# Side chains at the interface of a minibinder and a helix-turn-helix regulator

The target, a bacterial helix-turn-helix transcriptional regulator: MAKIKASSHEKNFDESEHNAQGRDMANCPVTTAINVIGGKWKVIILYQLRGQTLRFGELKRVIPKITQKMLTQQLRELEKDKLVKRVVYAEVPPKVEYTSTELAEKLNPALDLLCAWGSEYEKAHQSE

The starting design, a minibinder of 63 residues: SEEIKKMERLAKESVDNGIELARKGELDLAQFILKVLEMIDTGGRVEVPKKKLKELREILAAA

Predicted complex (target, then binder):
Amino acid sequence: MAKIKASSHEKNFDESEHNAQGRDMANCPVTTAINVIGGKWKVIILYQLRGQTLRFGELKRVIPKITQKMLTQQLRELEKDKLVKRVVYAEVPPKVEYTSTELAEKLNPALDLLCAWGSEYEKAHQSE
Amino acid sequence: SEEIKKMERLAKESVDNGIELARKGELDLAQFILKVLEMIDTGGRVEVPKKKLKELREILAAA
């Protein structure tokens, strides 16, 4: 199934929609899951937050191509979906950080698999 | 190789997490995990726990 061409999920850039027909081999289940995580930025943000807590600026630095406006929006959506938690430390001045939730942590091994698969795909593609 | 062994450990953990999520009613997340595992399994180079993968499929199909 998952054509390695994965044509499409990588990077947004190619995203004329992957299987616009949508419901065939890719099936609705993939589309449904992507709606929860959505877009490459959410996957990248969740990947960066695994095992650590970061401030907004730290996230921006480790994802340099994301705009500040987009990062704000993505974090808000992840918070709404309960995959990210905004943590406020009561100090002066207040420190605000983001961390992944227990729900999001259950996805981490699958995210690592996806990254490893993407790396193998790129090596095979680059050889040609 | 070490990379394949790492992926096999991740696949085992992922399928366990997927089953747990599906049993708790987090069906969309469990479906995402299933799709990732099926993609990996199609490659044939990484051993995915087939009995548990089938169990996950069955839970989601019944939901």

The site is almost entirely helical. One stretch of the target, from Leu103 to Ala124, presents several leucines and Trp117 alongside the charged Lys106, Asp112 and Glu120. Another contributes Pro29, Val30, Ala33 and their neighbors, and a loop adds Leu83. The binder faces this surface mainly with its helices 1 and 2.

All structures here, and all gains and losses, are computed estimates rather than measurements. Each design is built on and compared with the current lead, which is initially the starting design.

## Helix 1 and the surface around target Lys106 and Pro109

Q: What is the effect of N17K, in binder helix 1?

A: It is predicted to be strongly deleterious. Binder Asn17 hydrogen-bonds to the backbone of target Lys106, whereas the lysine variant cannot be placed reliably on the target. Lysine probably overshoots that backbone partner and brings a second positive charge close to Lys106.

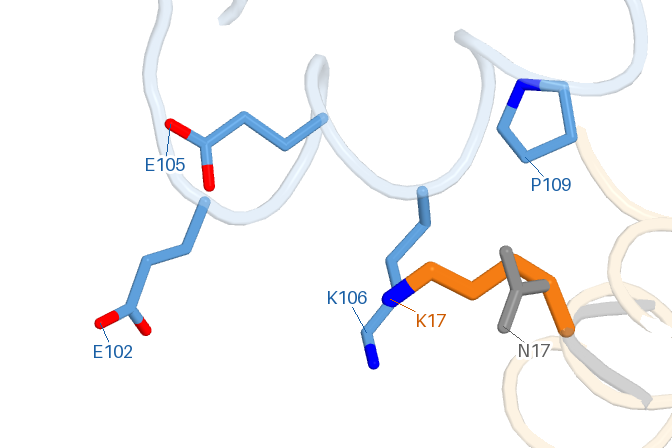
N17K near target Lys106 and Pro109, with the old side chain in gray, the new one in orange and target residues in blue. Throughout, dashed lines are the polar contacts of just the one model drawn; a bond that most other predictions lack is treated as absent in the text.

Q: How does L21R + L37M, one substitution in each interface helix, fare?

A: The pair is computed to be very unfavorable. Binder Leu21 originally rests against target Lys106, and binder Leu37 grazes target Leu113; afterward, no dependable arrangement emerges. Repulsion between arginine and lysine is plausible, but the two substitutions cannot be judged separately.

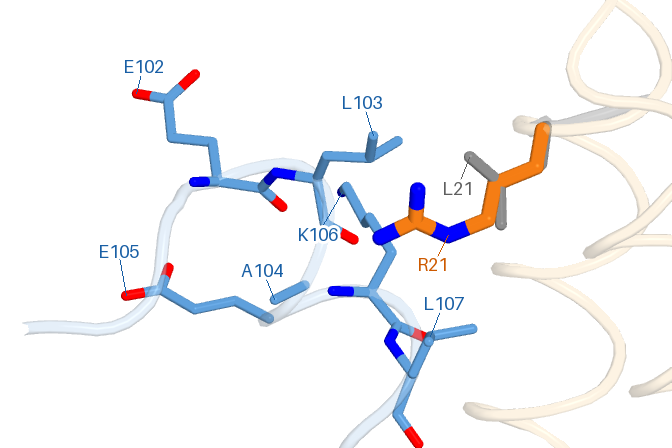
L21R overlaid on the earlier complex, near target Leu103, Lys106 and Leu107.

Q: What does L10M do in helix 1?

A: It is predicted to diminish binding. Binder Leu10 fits against target Pro109, Asp112 and Leu113, and with methionine the binding mode becomes uncertain. Both side chains are hydrophobic, so leucine's branched, less flexible shape may be what counts.

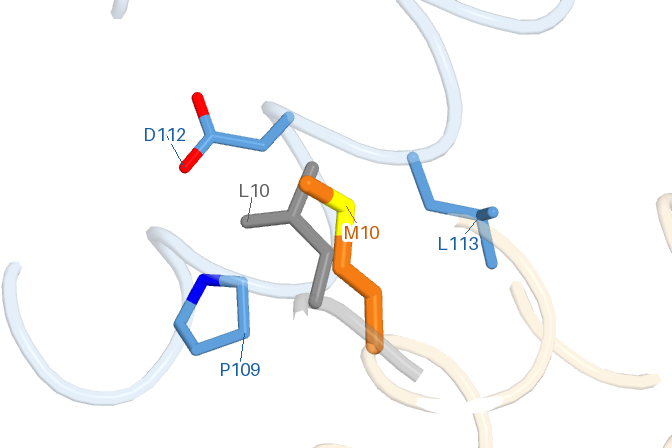
L10M beside target Pro109, Asp112 and Leu113.

## Around target Ala116, Trp117 and Glu120

Q: What follows from E3M + T42R, early in helix 1 and late in helix 2?

A: The pair is predicted to be beneficial, and this design becomes the current lead. Binder Glu3 has no stable contact, while Met3 brushes target Ala116 and Glu120. Binder position 42 has no lasting partner before or after, and binder Leu29 gains contact with target Leu83. Removing a negative charge near Glu120 may help, though neither substitution can be credited alone.

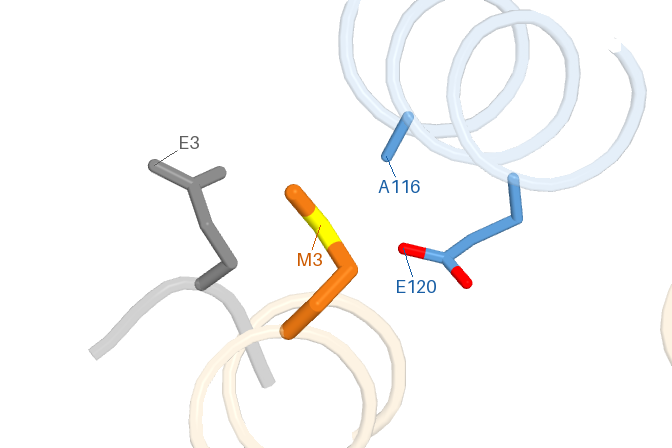
E3M beside target Ala116 and Glu120.

Q: With those two carried forward, how does M39L in helix 2 compare?

A: It is far inferior by the score. Binder Leu39 still meets target Trp117, as methionine does, but the binder shifts and its Val36 loses target Leu113. A shorter, branched side chain may be unable to meet the tryptophan without displacing the helix.

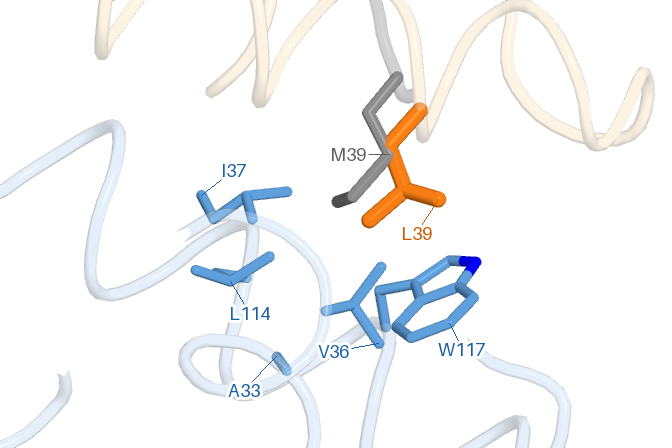
M39L among target Ala33, Ile37, Leu114 and Trp117.

## Helix 2 and the target's nonpolar side chains

Q: What happens with I33A, in helix 2?

A: Binding is predicted to diminish sharply. Binder Ile33 lies against target Leu107, and the alanine variant has no well-defined placement. A lone methyl group probably leaves a gap where isoleucine covers the leucine.

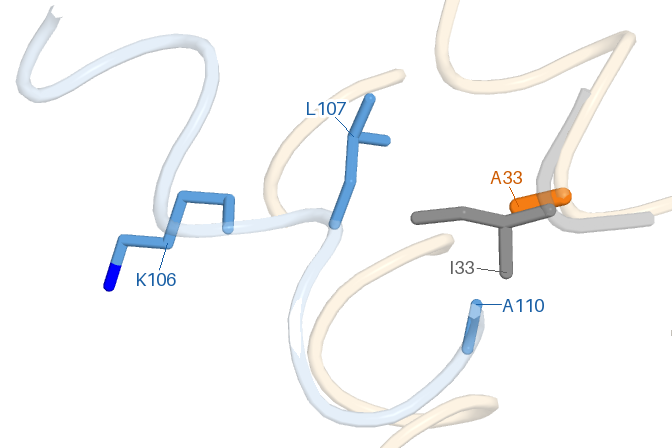
I33A overlaid on the earlier complex, near target Lys106, Leu107 and Ala110.

Q: And L29S, one helical turn earlier?

A: This is computed to be highly unfavorable. Binder Leu29 nestles among target Leu83, Leu103 and Leu107; with serine, the complex is no longer predicted with confidence. Small and polar, serine presumably cannot fill this oily cluster.

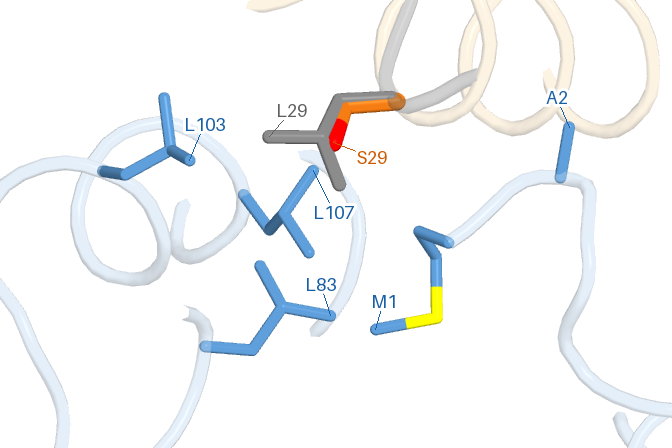
L29S overlaid on the earlier complex, near target Leu83, Leu103 and Leu107.

Q: What is the result of M39A?

A: It is predicted to be strongly deleterious. Binder Ala39 gives up methionine's contact with target Trp117, and binder Val36 again loses target Leu113. Together with the leucine variant, this suggests that methionine's reach helps seat the neighboring turn of helix 2.

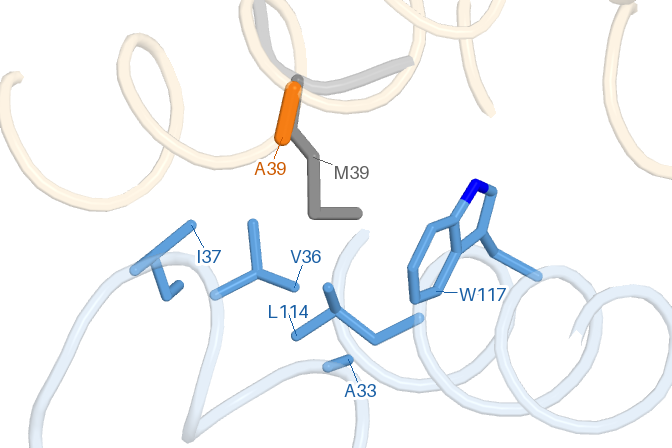
M39A among target Ala33, Ile37, Leu114 and Trp117.

## Both helices along target Leu103 to Glu120

Q: How does L21A + L29R compare with the current lead?

A: By the score it is far inferior. In the lead, binder Leu21 touches target Lys106 and binder Leu29 occupies the leucine cluster, but the variant's position is unresolved. Alanine offers less surface and arginine would put a charge among hydrocarbons, so either or both could be responsible.

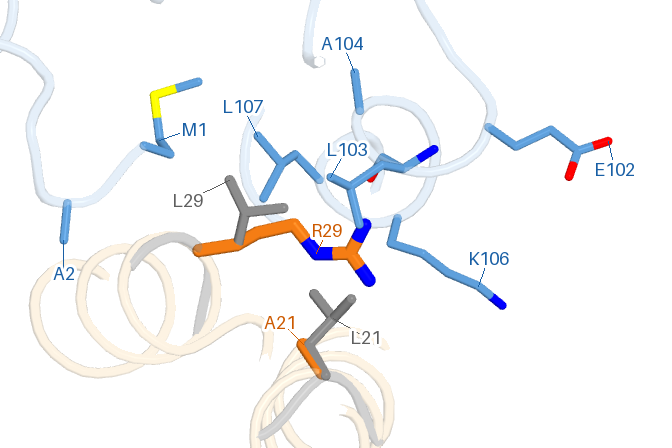
L21A + L29R overlaid on the earlier complex, near target Leu103, Lys106 and Leu107.

Q: What do the adjacent helix 1 substitutions L10M + A11L do?

A: Together they are predicted to diminish binding greatly. Binder Leu10 normally contacts target Pro109, Asp112 and Leu113, with binder Ala11 just reaching Leu113; the variant yields no trustworthy complex. L10M alone costs less on the earlier lead, which hints that added bulk at position 11 causes crowding.

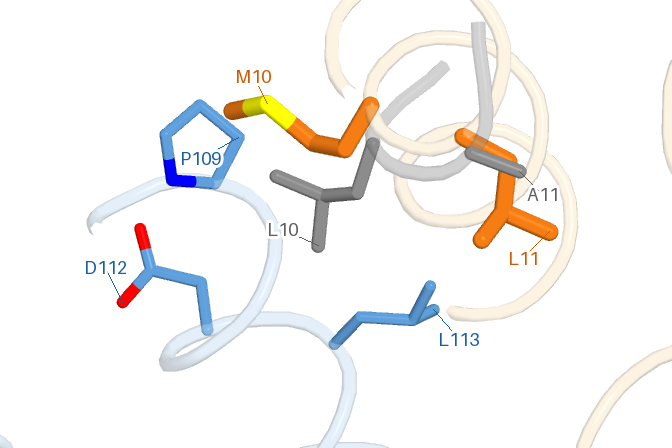
L10M + A11L beside target Pro109, Asp112 and Leu113.

Q: What about M3E + L29D?

A: The combination is computed to be very unfavorable. Binder Met3 lightly touches target Ala116 and Glu120, and binder Leu29 sits in the leucine cluster, but neither replacement can be located reliably. Since the starting design docks with Glu3, the cost of burying Asp29 is the likelier main cause.

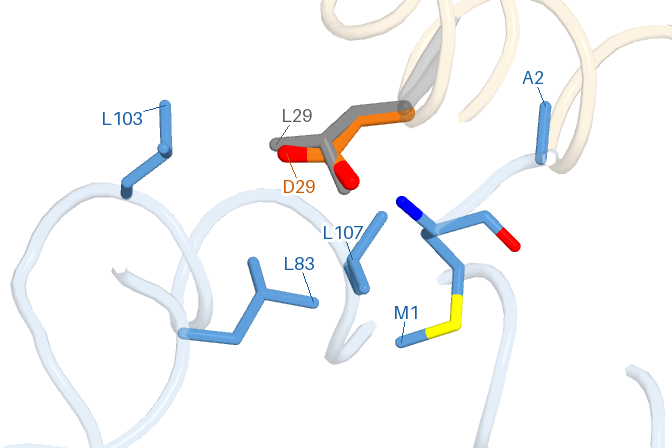
L29D overlaid on the earlier complex, near target Leu83, Leu103 and Leu107.

## The target-facing side of helix 1

Q: How does M7H fare?

A: It is predicted to be markedly deleterious. Binder Met7 spans target Leu113 and Ala116, whereas His7 keeps only Ala116, and binder Val36 also loses Leu113. The rigid, more polar ring seems a poor substitute for a pliable nonpolar chain.

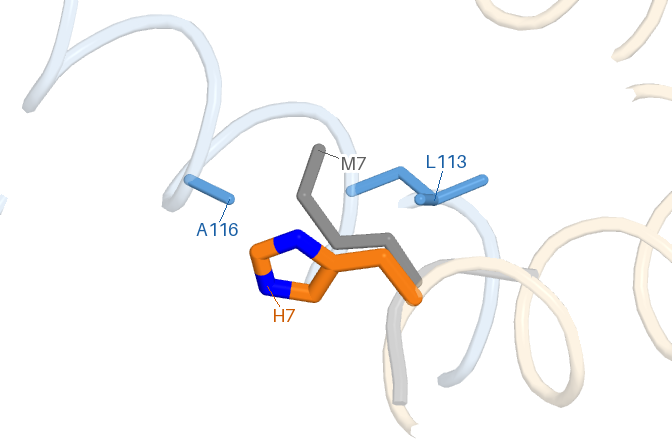
M7H beside target Leu113 and Ala116.

Q: What does N17M do?

A: Predicted binding diminishes steeply. Methionine's side chain cannot donate the hydrogen bond that binder Asn17 makes to the backbone of target Lys106, and the variant has no clear docking position. Since neutral methionine and charged lysine both fare badly, the short amide itself appears to matter.

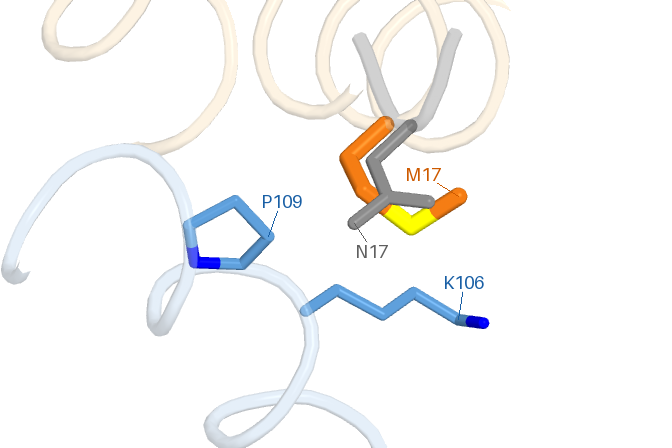
N17M beside target Lys106 and Pro109.

Q: What is the effect of E13A?

A: The design is far inferior by the score. Binder Glu13 and Ala13 both lie against target Pro109, so the contacts do not explain the loss. An electrostatic role for glutamate is possible but unproven.

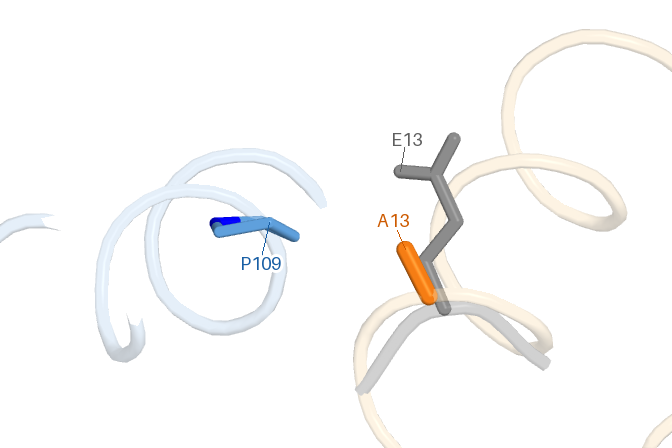
E13A beside target Pro109.

## The helix ends, near target Trp117 and Lys106

Q: How does M3Y, early in helix 1, compare?

A: It is computed to be unfavorable. Binder Met3 skims target Ala116 and Glu120, while Tyr3 presses against Ala116 and hydrogen-bonds to its backbone. These contacts do not account for the decline, and they show that an added hydrogen bond need not improve a design.

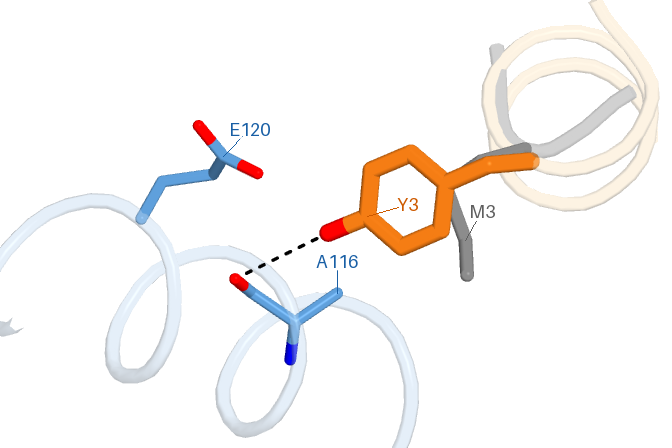
M3Y beside target Ala116 and Glu120.

Q: What happens with G43S, at the end of helix 2?

A: It is predicted to boost binding greatly, and this design becomes the current lead. Binder Gly43 has no stable partner, whereas Ser43 lightly touches target Trp117. So slight a contact hardly explains the size of the gain; serine may also steady the helix end by limiting backbone flexibility.

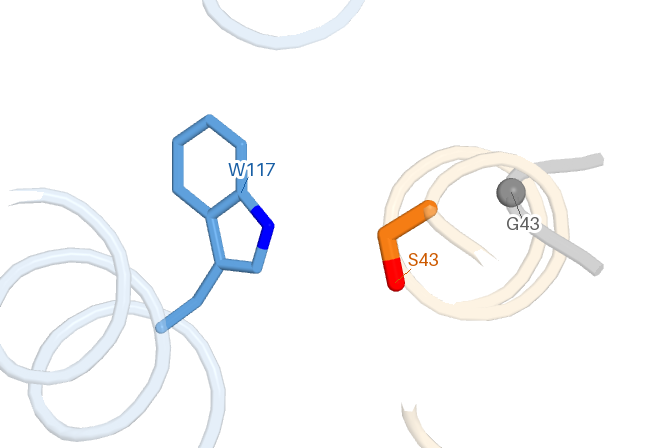
G43S beside target Trp117.

Q: With Ser43 in place, what does E20N + L29H do?

A: The pair is predicted to be strongly deleterious. In the lead, binder Glu20 on helix 1 forms a salt bridge with target Lys106, and binder Leu29 on helix 2 fills the leucine cluster; the variant's binding mode is uncertain. Asparagine lacks the charge and histidine is more polar than leucine, so both may contribute.

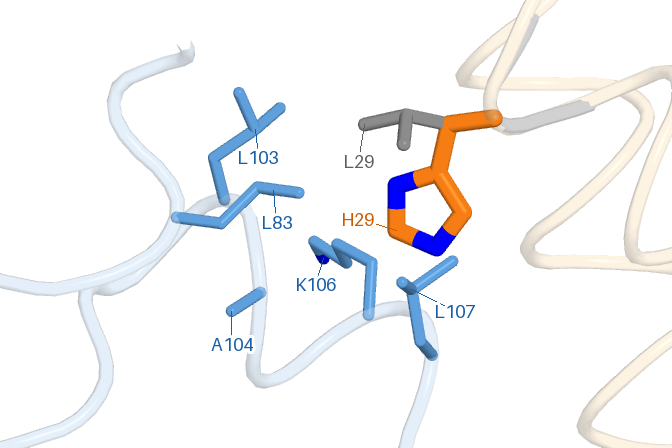
L29H overlaid on the earlier complex, near target Leu83, Leu103 and Leu107.

## The whole interface

The best design overall carries E3M + T42R + G43S. It is far superior to the start by the score, and its interface is predicted with confidence.

Its sequence: SEMIKKMERLAKESVDNGIELARKGELDLAQFILKVLEMIDRSGRVEVPKKKLKELREILAAA

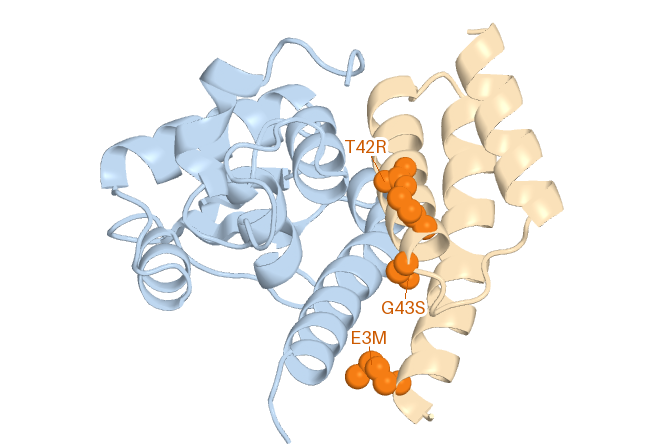
The final complex, with the target in pale blue, the binder in pale orange and the side chains that differ from the start as orange spheres.

The predictions favor a closely fitted hydrophobic face on binder helix 2. Leucine at position 29 suits target Leu83, Leu103 and Leu107, isoleucine at 33 covers Leu107, and methionine at 39 reaches target Pro29, Val30, Leu114 and Trp117 in the final model. Binder Phe32, Val36 and Ile40 complete this face, although no substitution tests them.

On helix 1, they favor methionine at 7 and leucine at 10 against target Leu113, with glutamate at 13 beside target Pro109. Target Lys106 is engaged through a backbone hydrogen bond from binder Asn17, a salt bridge from Glu20 and nonpolar contact from Leu21, the last two tested only in paired substitutions. At the rim, serine is preferred to glycine at binder position 43, and Met3 with Arg42 is favored as a pair.

The predictions argue against polar or charged residues at binder position 29, shorter side chains at 33 or 39, and long ones in place of Asn17. They also disfavor histidine at 7, tyrosine at 3, alanine at 13 and probably extra bulk at 11. Even leucine and methionine are not interchangeable at 10 or 39, so this target appears to select for shape as well as hydrophobicity.